# Reading a helical surface with a nanobody

How does a small antibody fragment grip a helical surface where greasy side chains are interleaved with charges of both signs? That is the problem posed by our site on a YdhG-like domain-containing protein. Covering its hydrocarbon also takes water away from the polar groups next door, and that cost has to be repaid.

Every structure and binding outcome we discuss comes from computation, and none has been measured.

Here is the target: MFQDSTIRKSLDQYIQRRILEIPTEIKQTFPAIKQIWKCKDESDFLYGYYVGKIEEGALHYLLKATRASAGGYVDTFEIRGIIETHKRDLQEAIKSAIN

Here is the starting nanobody: EVQLVESGGGLVQPGGSLRLSCAASGRTSSIDIMAWYRQAPGKGRELVAGIANEGFASYADSVKGRFTISRDNAKNTLYLQMNSLRPEDTAVYYCVAKLPDPSRPWRDFGDYYDYWGQGTLVTVSS

A model of the two together, with the target as the first chain:
Amino acid sequence: MFQDSTIRKSLDQYIQRRILEIPTEIKQTFPAIKQIWKCKDESDFLYGYYVGKIEEGALHYLLKATRASAGGYVDTFEIRGIIETHKRDLQEAIKSAIN
Amino acid sequence: EVQLVESGGGLVQPGGSLRLSCAASGRTSSIDIMAWYRQAPGKGRELVAGIANEGFASYADSVKGRFTISRDNAKNTLYLQMNSLRPEDTAVYYCVAKLPDPSRPWRDFGDYYDYWGQGTLVTVSS
């Protein structure tokens, strides 16, 4: 549980920064990935893909940014819930880049 | 090298509007992301809004519905239209830009933004 509002704000800002990078990342990498990873729905595939990447980066960012100042535990399940509050932006960033 | 110069700051009453501009010069054709940050006295810097080259824009919750970011790639200029201003919007506003990093497209940590402007002060007070 994030009890420090400064840590929560830092996480939200980190997520927003990563989402802003998505359109360029898709343009650079997804044409090649489409040849390897076949999927029924590209939007759902990329949503899951980027949620996973953002979760891993957010964990590392929080551990680095807090340097154990959180007093212990960072719950990856809680990080997933916070990423879901950015769902609209994440979906729109993906949509803006898909051909 | 990219240079960023902000303008449009000033003193405005609560409920008023301002339009910030950021002129980019130098090697601007490689700019990927532009954004506005702000820093209130005694506070850390916070992301206000960002915009990707393709036009996707994202906003901090505190400014959604009141602020609009836009960029004119032909003029290499970033804008922030700020409406319904409040005293808590008082801050130095910084223009930032990020270049793509093709050697490391998965930037995990560190500073995302390669260039920062000098800032323009916005004061919202009656």

Numbering runs sequentially along each chain, not by an antibody convention. We follow a ranked series of variants, each made from and compared with the best design so far, the incumbent.

## Round 1: Gly50Ser

We begin in the binder's CDR2 loop, where Gly50 just grazes target Leu20. The prediction for Gly50Ser is a large loss of affinity.

The variant finds no reliable binding orientation, so we have no new contacts to inspect. Perhaps there is no room for a side chain here, or the backbone needs glycine's flexibility. The start remains the incumbent.

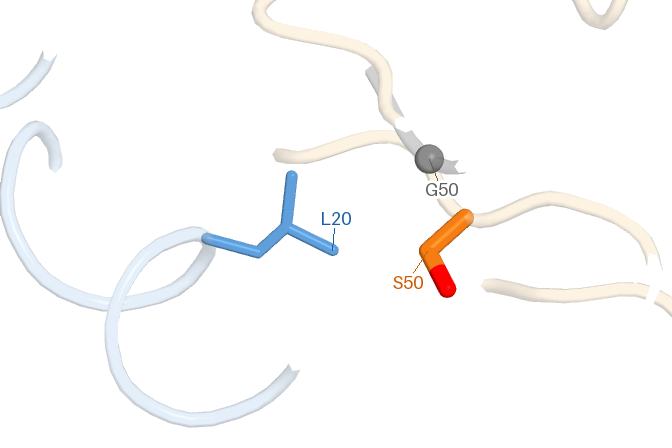
Gly50Ser beside target Leu20, with the old residue in gray, the new one in orange and the target in blue. Dashes in these pictures mark polar contacts in a single prediction; only those that persist from model to model count as bonds in the text.

## Round 2: Ile33Val + Glu54Tyr

Binder Ile33, in CDR1, rests against target Leu20 and Glu21, while Glu54, in CDR2, leans on target Lys27. Our model suggests that Ile33Val + Glu54Tyr severely hinders recognition of the target.

No convincing complex emerges. The shorter valine may leave a gap, or the tyrosine may crowd its neighbors, but we cannot separate the two. We keep neither.

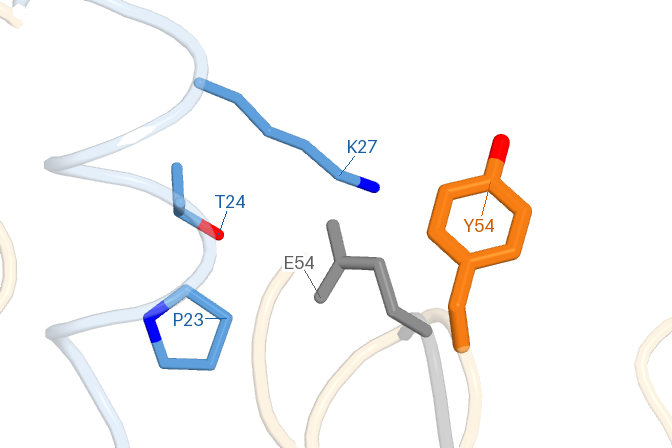
Glu54Tyr, laid onto the earlier design's pose, near target Pro23, Thr24 and Lys27.

## Round 3: Arg107Tyr + Phe109Asp

In the binder's CDR3, Arg107 brushes target Arg18 and Glu21, and Phe109 lies against target Tyr61 and Lys64. Checked in silico, Arg107Tyr + Phe109Asp looks like an upgrade.

Tyr107 settles on target Gly57 and His60. Asp109 touches target Tyr14 and Tyr61 and forms salt bridges with Arg17 and Arg18. The backbones of binder Trp106 and Asp108 also gain hydrogen bonds to target Arg18. Removing a positive charge and adding a negative one plausibly suits this arginine pair, though the result belongs to both edits together. Both go into the new incumbent.

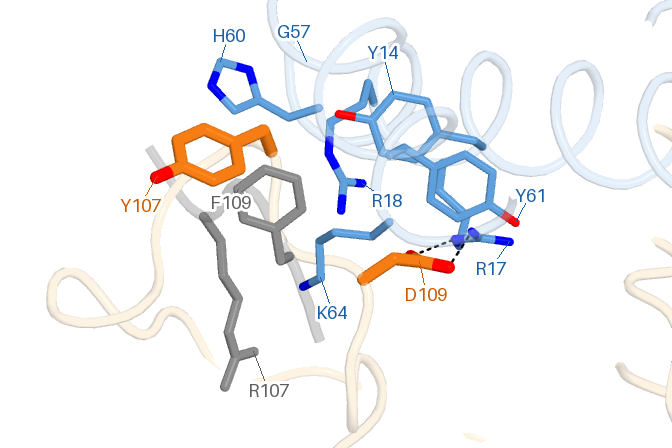
Arg107Tyr + Phe109Asp among target Tyr14, Arg17, Arg18, Gly57, His60 and Tyr61.

## Round 4: Asp32Gln + Phe56Val

Binder Asp32, in CDR1, hydrogen-bonds to target Thr24. Phe56, in CDR2, nestles among target Ile19, Leu20, Pro23, Asp89, Glu92 and Ala93. In this binder, Asp32Gln + Phe56Val is predicted to reduce binding sharply.

The model cannot place the variant with confidence. Valine probably fills too little of the ring's space, and the longer glutamine may disturb the bond to Thr24. The incumbent stays.

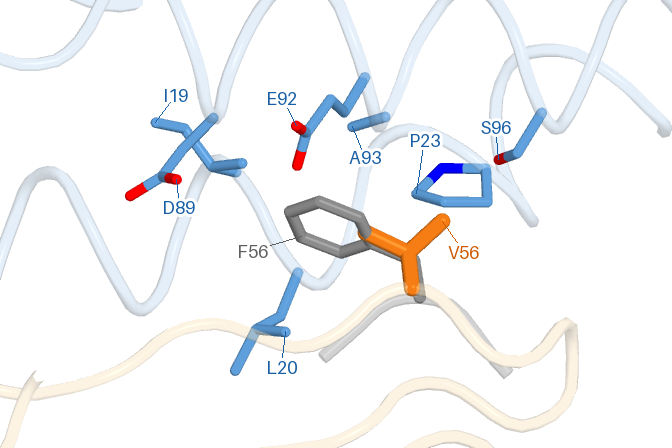
Phe56Val with target Ile19, Leu20, Pro23, Asp89, Glu92 and Ala93.

## Round 5: Asp32Asn + Phe56Met

The same binder positions change again, Asp32 on target Thr24 and Phe56 in the pocket around target Leu20 and Ala93. One would expect the Asp32Asn + Phe56Met variant to bind far more weakly than the incumbent.

Again there is no dependable pose. Asparagine preserves size and methionine preserves greasiness, which suggests that the charge at 32, the flat ring at 56, or both matter. The pair is dropped.

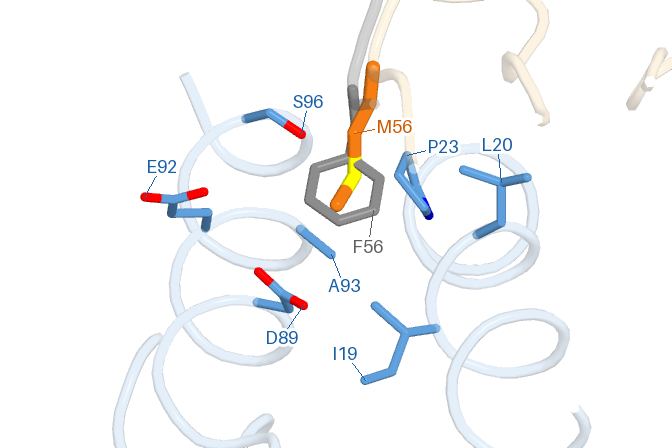
Phe56Met surrounded by target Ile19, Leu20, Pro23, Glu92 and Ala93.

## Round 6: Phe56Tyr

Now a single edit adds a hydroxyl to binder Phe56, whose ring spans target Leu20, Pro23 and Asp89. We annotate Phe56Tyr as reducing predicted affinity.

Tyrosine keeps most of the packing, reaches target Ser96 and hydrogen-bonds to the backbone of target Asp89. Binder Glu54 gains a bond to target Thr24. However, binder Ser58 loses its bond to Asp89, and binder Tyr113 leaves target Arg17. Accommodating the hydroxyl seems to cost more than it earns, so phenylalanine stays.

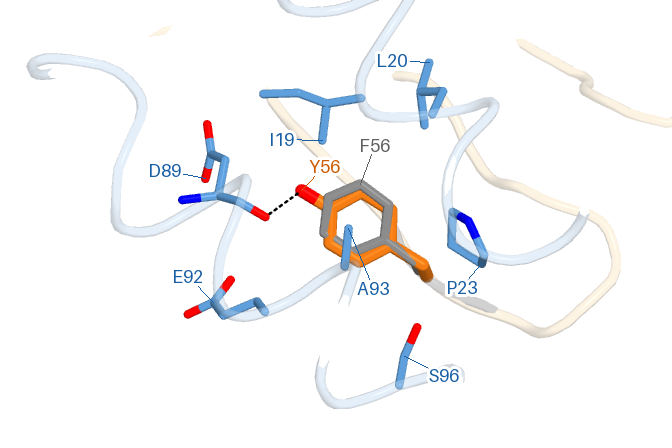
Phe56Tyr beside target Leu20, Pro23, Asp89 and Ser96.

## Round 7: Gly50Tyr + Glu54Tyr

Binder Gly50 lies at the edge of target Leu20, and binder Glu54 rests on target Lys27. Our model suggests that Gly50Tyr + Glu54Tyr greatly hinders recognition.

No trustworthy arrangement appears. Since even serine at 50 is poorly tolerated, a large ring there is a reasonable suspect, although Tyr54 may contribute. Neither edit is retained.

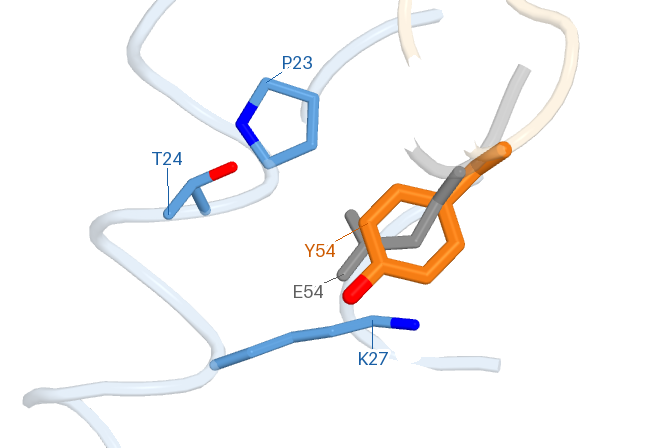
Glu54Tyr alongside target Pro23, Thr24 and Lys27.

## Round 8: Tyr107Ile

Binder Tyr107 covers target Gly57 and His60. Checked in silico, Tyr107Ile looks like a wash.

Isoleucine still meets His60 and touches target Glu56 in place of Gly57. Apparently this contact does not require an aromatic ring. The incumbent keeps its tyrosine.

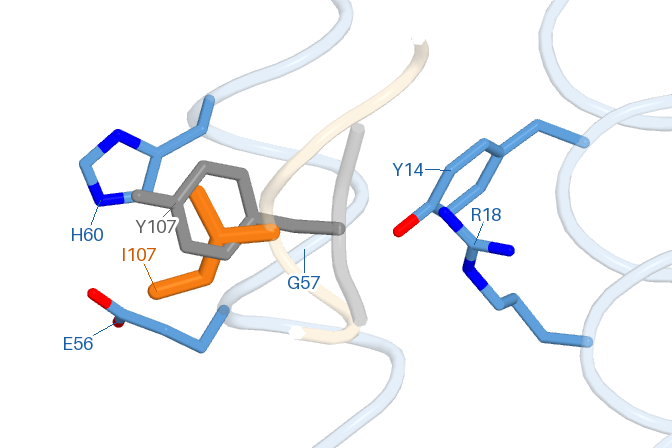
Tyr107Ile next to target Glu56, Gly57 and His60.

## Round 9: Ala52Phe + Trp106Asp

Binder Ala52, in CDR2, skims target Leu20 and Pro23. Trp106, in CDR3, lies against target Arg18, Lys53 and Ile54, its backbone bonded to Arg18. In this binder, Ala52Phe + Trp106Asp reduces modelled binding.

Phe52 contacts target Pro23 and Thr24. Asp106 makes a salt bridge with Arg18 and a backbone bond to target Tyr14, but sits near the like charge of target Glu25. Binder Asp109 gains a bridge to target Lys64, while binder Lys98 loses one to target Glu21. Repulsion and lost tryptophan packing may outweigh the gains, though bulk at 52 could also hurt. We keep the incumbent.

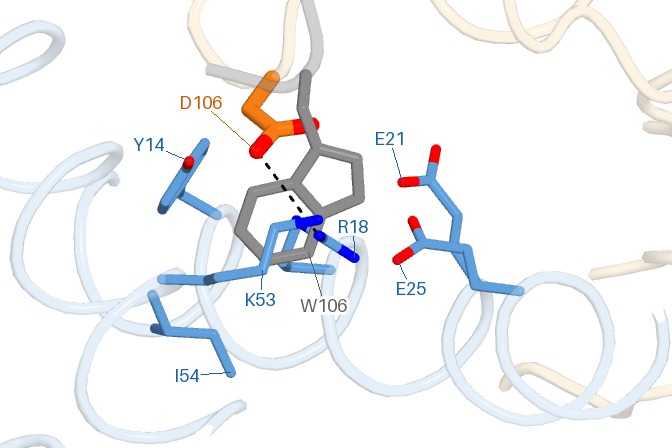
Trp106Asp among target Tyr14, Arg18, Glu25, Lys53 and Ile54.

## Round 10: Tyr59Arg + Asp109Leu

Binder Tyr59, in CDR2, makes only light contact with target Gln16, while binder Asp109 pairs with target Arg17 and Arg18. One would expect the Tyr59Arg + Asp109Leu variant to bind more weakly than the incumbent.

Arg59 remains at the fringe of Gln16. Leu109 touches target Tyr14, Tyr61 and Lys64, but cannot form salt bridges. Their loss is the likeliest explanation, although the edit is not isolated. Both edits are set aside.

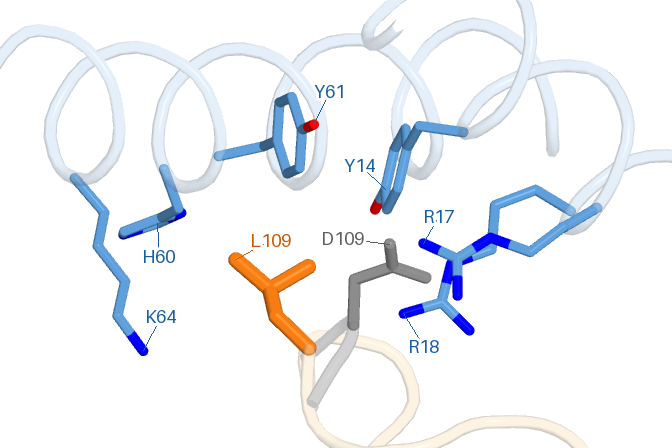
Asp109Leu with target Tyr14, Arg17, Arg18, Tyr61 and Lys64.

## Round 11: Gly50Ser

This edit returns, now with the altered CDR3 in place and binder Gly50 still grazing target Leu20. The computed verdict on Gly50Ser is strongly affinity-reducing.

Once more the variant has no clear docking position. The same result in two backgrounds strengthens the inference that this position needs glycine, which we keep.

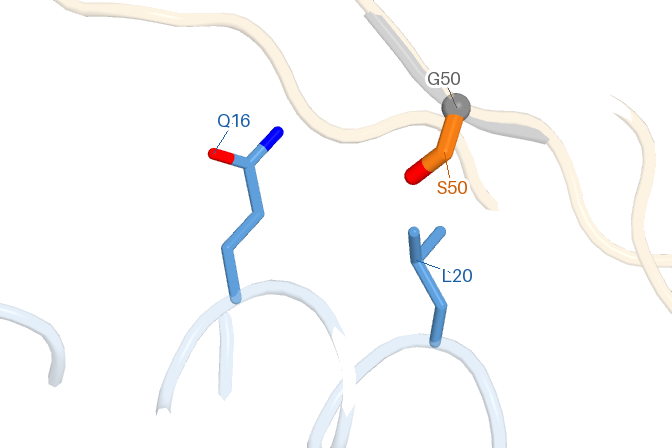
Gly50Ser, laid onto the earlier design's pose, near target Gln16 and Leu20.

## Round 12: Phe56Trp

Binder Phe56 sits with target Ile19, Leu20 and Pro23 on one side and Asp89, Glu92 and Ala93 on the other. Our model suggests that Phe56Trp hinders recognition.

Tryptophan keeps those neighbors and adds target Ser96, and binder Glu54 bonds to target Thr24. Yet binder Ser58 loses its bond to Asp89, and binder Asp32 and Leu47 lose packing on target Thr24 and Gln13, respectively. As with tyrosine, a larger side chain seems to fit only by disturbing other contacts. Phenylalanine stays.

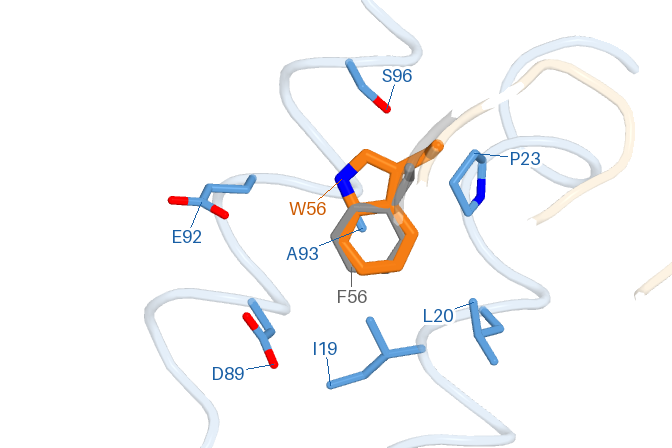
Phe56Trp amid target Ile19, Leu20, Pro23, Asp89, Ala93 and Ser96.

## Round 13: Ser58Gly

Binder Ser58, in CDR2, hydrogen-bonds to target Gln16 and Asp89 and touches Leu20. In this binder, Ser58Gly lowers predicted binding.

Glycine retains only a glancing contact with Leu20, and binder Phe56 no longer rests on Asp89. New links from binder Glu54 to target Thr24 and from the binder's own Lys64 to Asp89 apparently fail to compensate. The serine hydroxyl probably helps seat this part of the loop, and it stays.

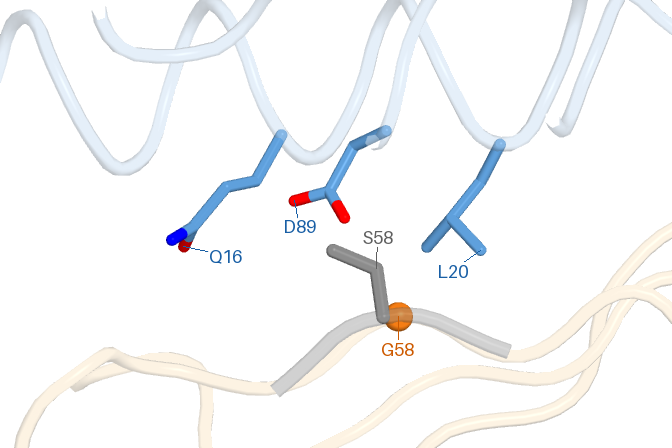
Ser58Gly beside target Gln16, Leu20 and Asp89.

## Round 14: Glu54Asn

Binder Glu54 lies against target Lys27, without a salt bridge. One would expect the Glu54Asn variant to bind far more tightly than the incumbent.

Asn54 rests on target Pro23 and hydrogen-bonds to both the backbone and side chain of target Ser96. Binder Ala52 also closes onto Pro23, although binder Lys98 loses its bridge to target Glu21. A short, neutral amide can both donate and accept hydrogen bonds, and it likely fits here in a way that glutamate or a bulky tyrosine cannot. This variant becomes the incumbent.

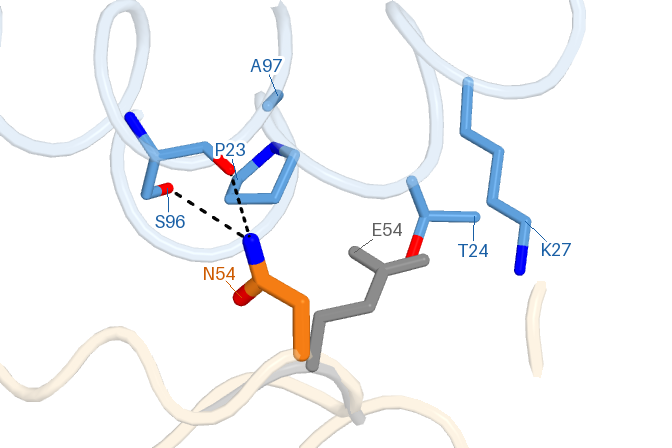
Glu54Asn with target Pro23, Thr24, Lys27, Ser96 and Ala97.

## Round 15: Gly110Asp + Tyr112Phe

In the binder's CDR3, Gly110 has no lasting target contact, while Tyr112 lies against and hydrogen-bonds to target Arg17 and Glu21. Checked in silico, Gly110Asp + Tyr112Phe comes out about even.

Asp110 forms a salt bridge with target Lys64. Phe112 gives up the hydrogen bonds but contacts target Arg17, Arg18 and Glu21. Binder Lys98 regains its bridge to Glu21, while other contacts slip, including the bond from binder Asp108 to Arg18. Gains and losses may cancel, and the incumbent stands.

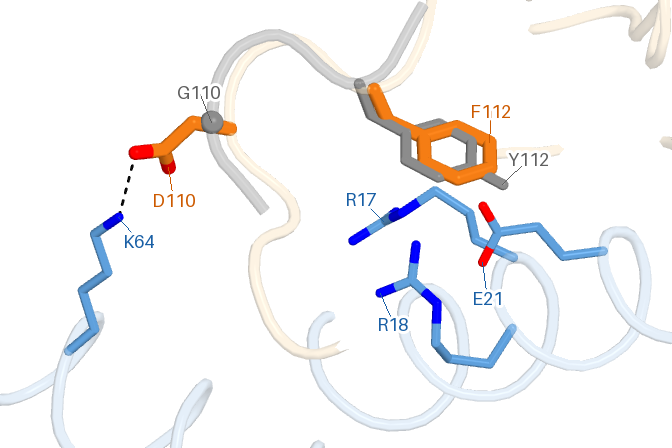
Gly110Asp + Tyr112Phe near target Arg17, Arg18, Glu21 and Lys64.

## Round 16: Tyr107Arg + Tyr112Phe

Binder Tyr107 sits on target Gly57 and His60, and binder Tyr112 bonds to target Glu21 and the backbone of Arg17. In this binder, Tyr107Arg + Tyr112Phe leaves predicted binding essentially unchanged.

Arg107 scarcely reaches Arg17, while Phe112 stays against Arg17 and Glu21. Binder Lys98 again bridges to Glu21, and binder Trp106 loses its backbone bond to target Arg18. Unless the edits offset each other, neither tyrosine is essential, which points to Asp109 as the likelier source of the gain in round 3. We retain the incumbent.

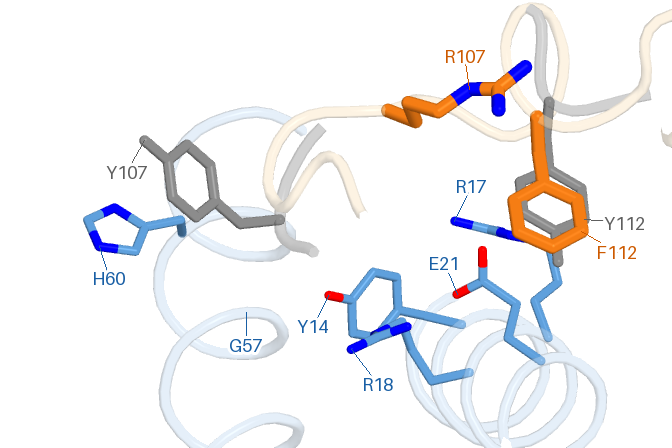
Tyr107Arg + Tyr112Phe among target Arg17, Arg18, Glu21, Gly57 and His60.

## The resulting design: Glu54Asn + Arg107Tyr + Phe109Asp

The best design overall carries the edits of rounds 3 and 14. It is predicted to bind far better than the start, through a confidently modelled interface.

Here is its sequence: EVQLVESGGGLVQPGGSLRLSCAASGRTSSIDIMAWYRQAPGKGRELVAGIANNGFASYADSVKGRFTISRDNAKNTLYLQMNSLRPEDTAVYYCVAKLPDPSRPWYDDGDYYDYWGQGTLVTVSS

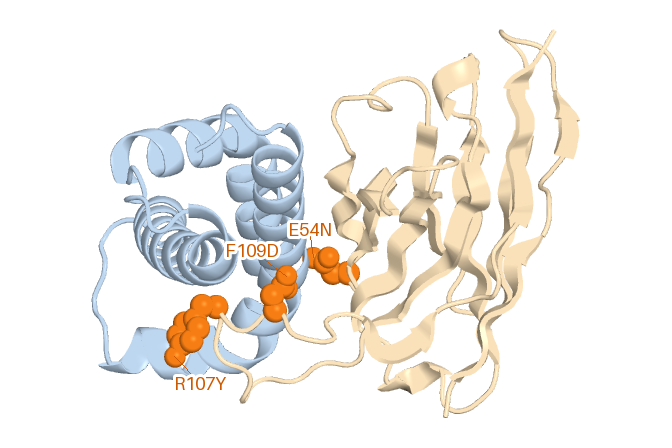
The whole complex, with the target in pale blue, the binder in pale orange and the side chains of Glu54Asn + Arg107Tyr + Phe109Asp as orange spheres.

## What this target wants from a binder

In CDR2, the predictions favor an exact fit. They prefer phenylalanine at 56 for the pocket around target Leu20, Pro23 and Ala93, asparagine at 54 to bond with target Ser96, serine at 58 to bond with target Asp89, and glycine at 50.

In CDR3, they favor aspartate at 109, facing target Arg17 and Arg18. Binder Trp106 appears worth keeping, as do Asp32 and Ile33 in CDR1, though the evidence for all these positions comes from paired edits. Position 107 is permissive, and a ring at 112 seems able to do without its hydroxyl.

The predictions argue against adding a side chain at 50, removing the one at 58, or enlarging the ring at 56. With less certainty, they disfavor a nonaromatic residue at 56, tyrosine at 54, an acid at 106 beside target Glu25, and a hydrophobic residue at 109. On this surface, a new contact has to be weighed against those it displaces.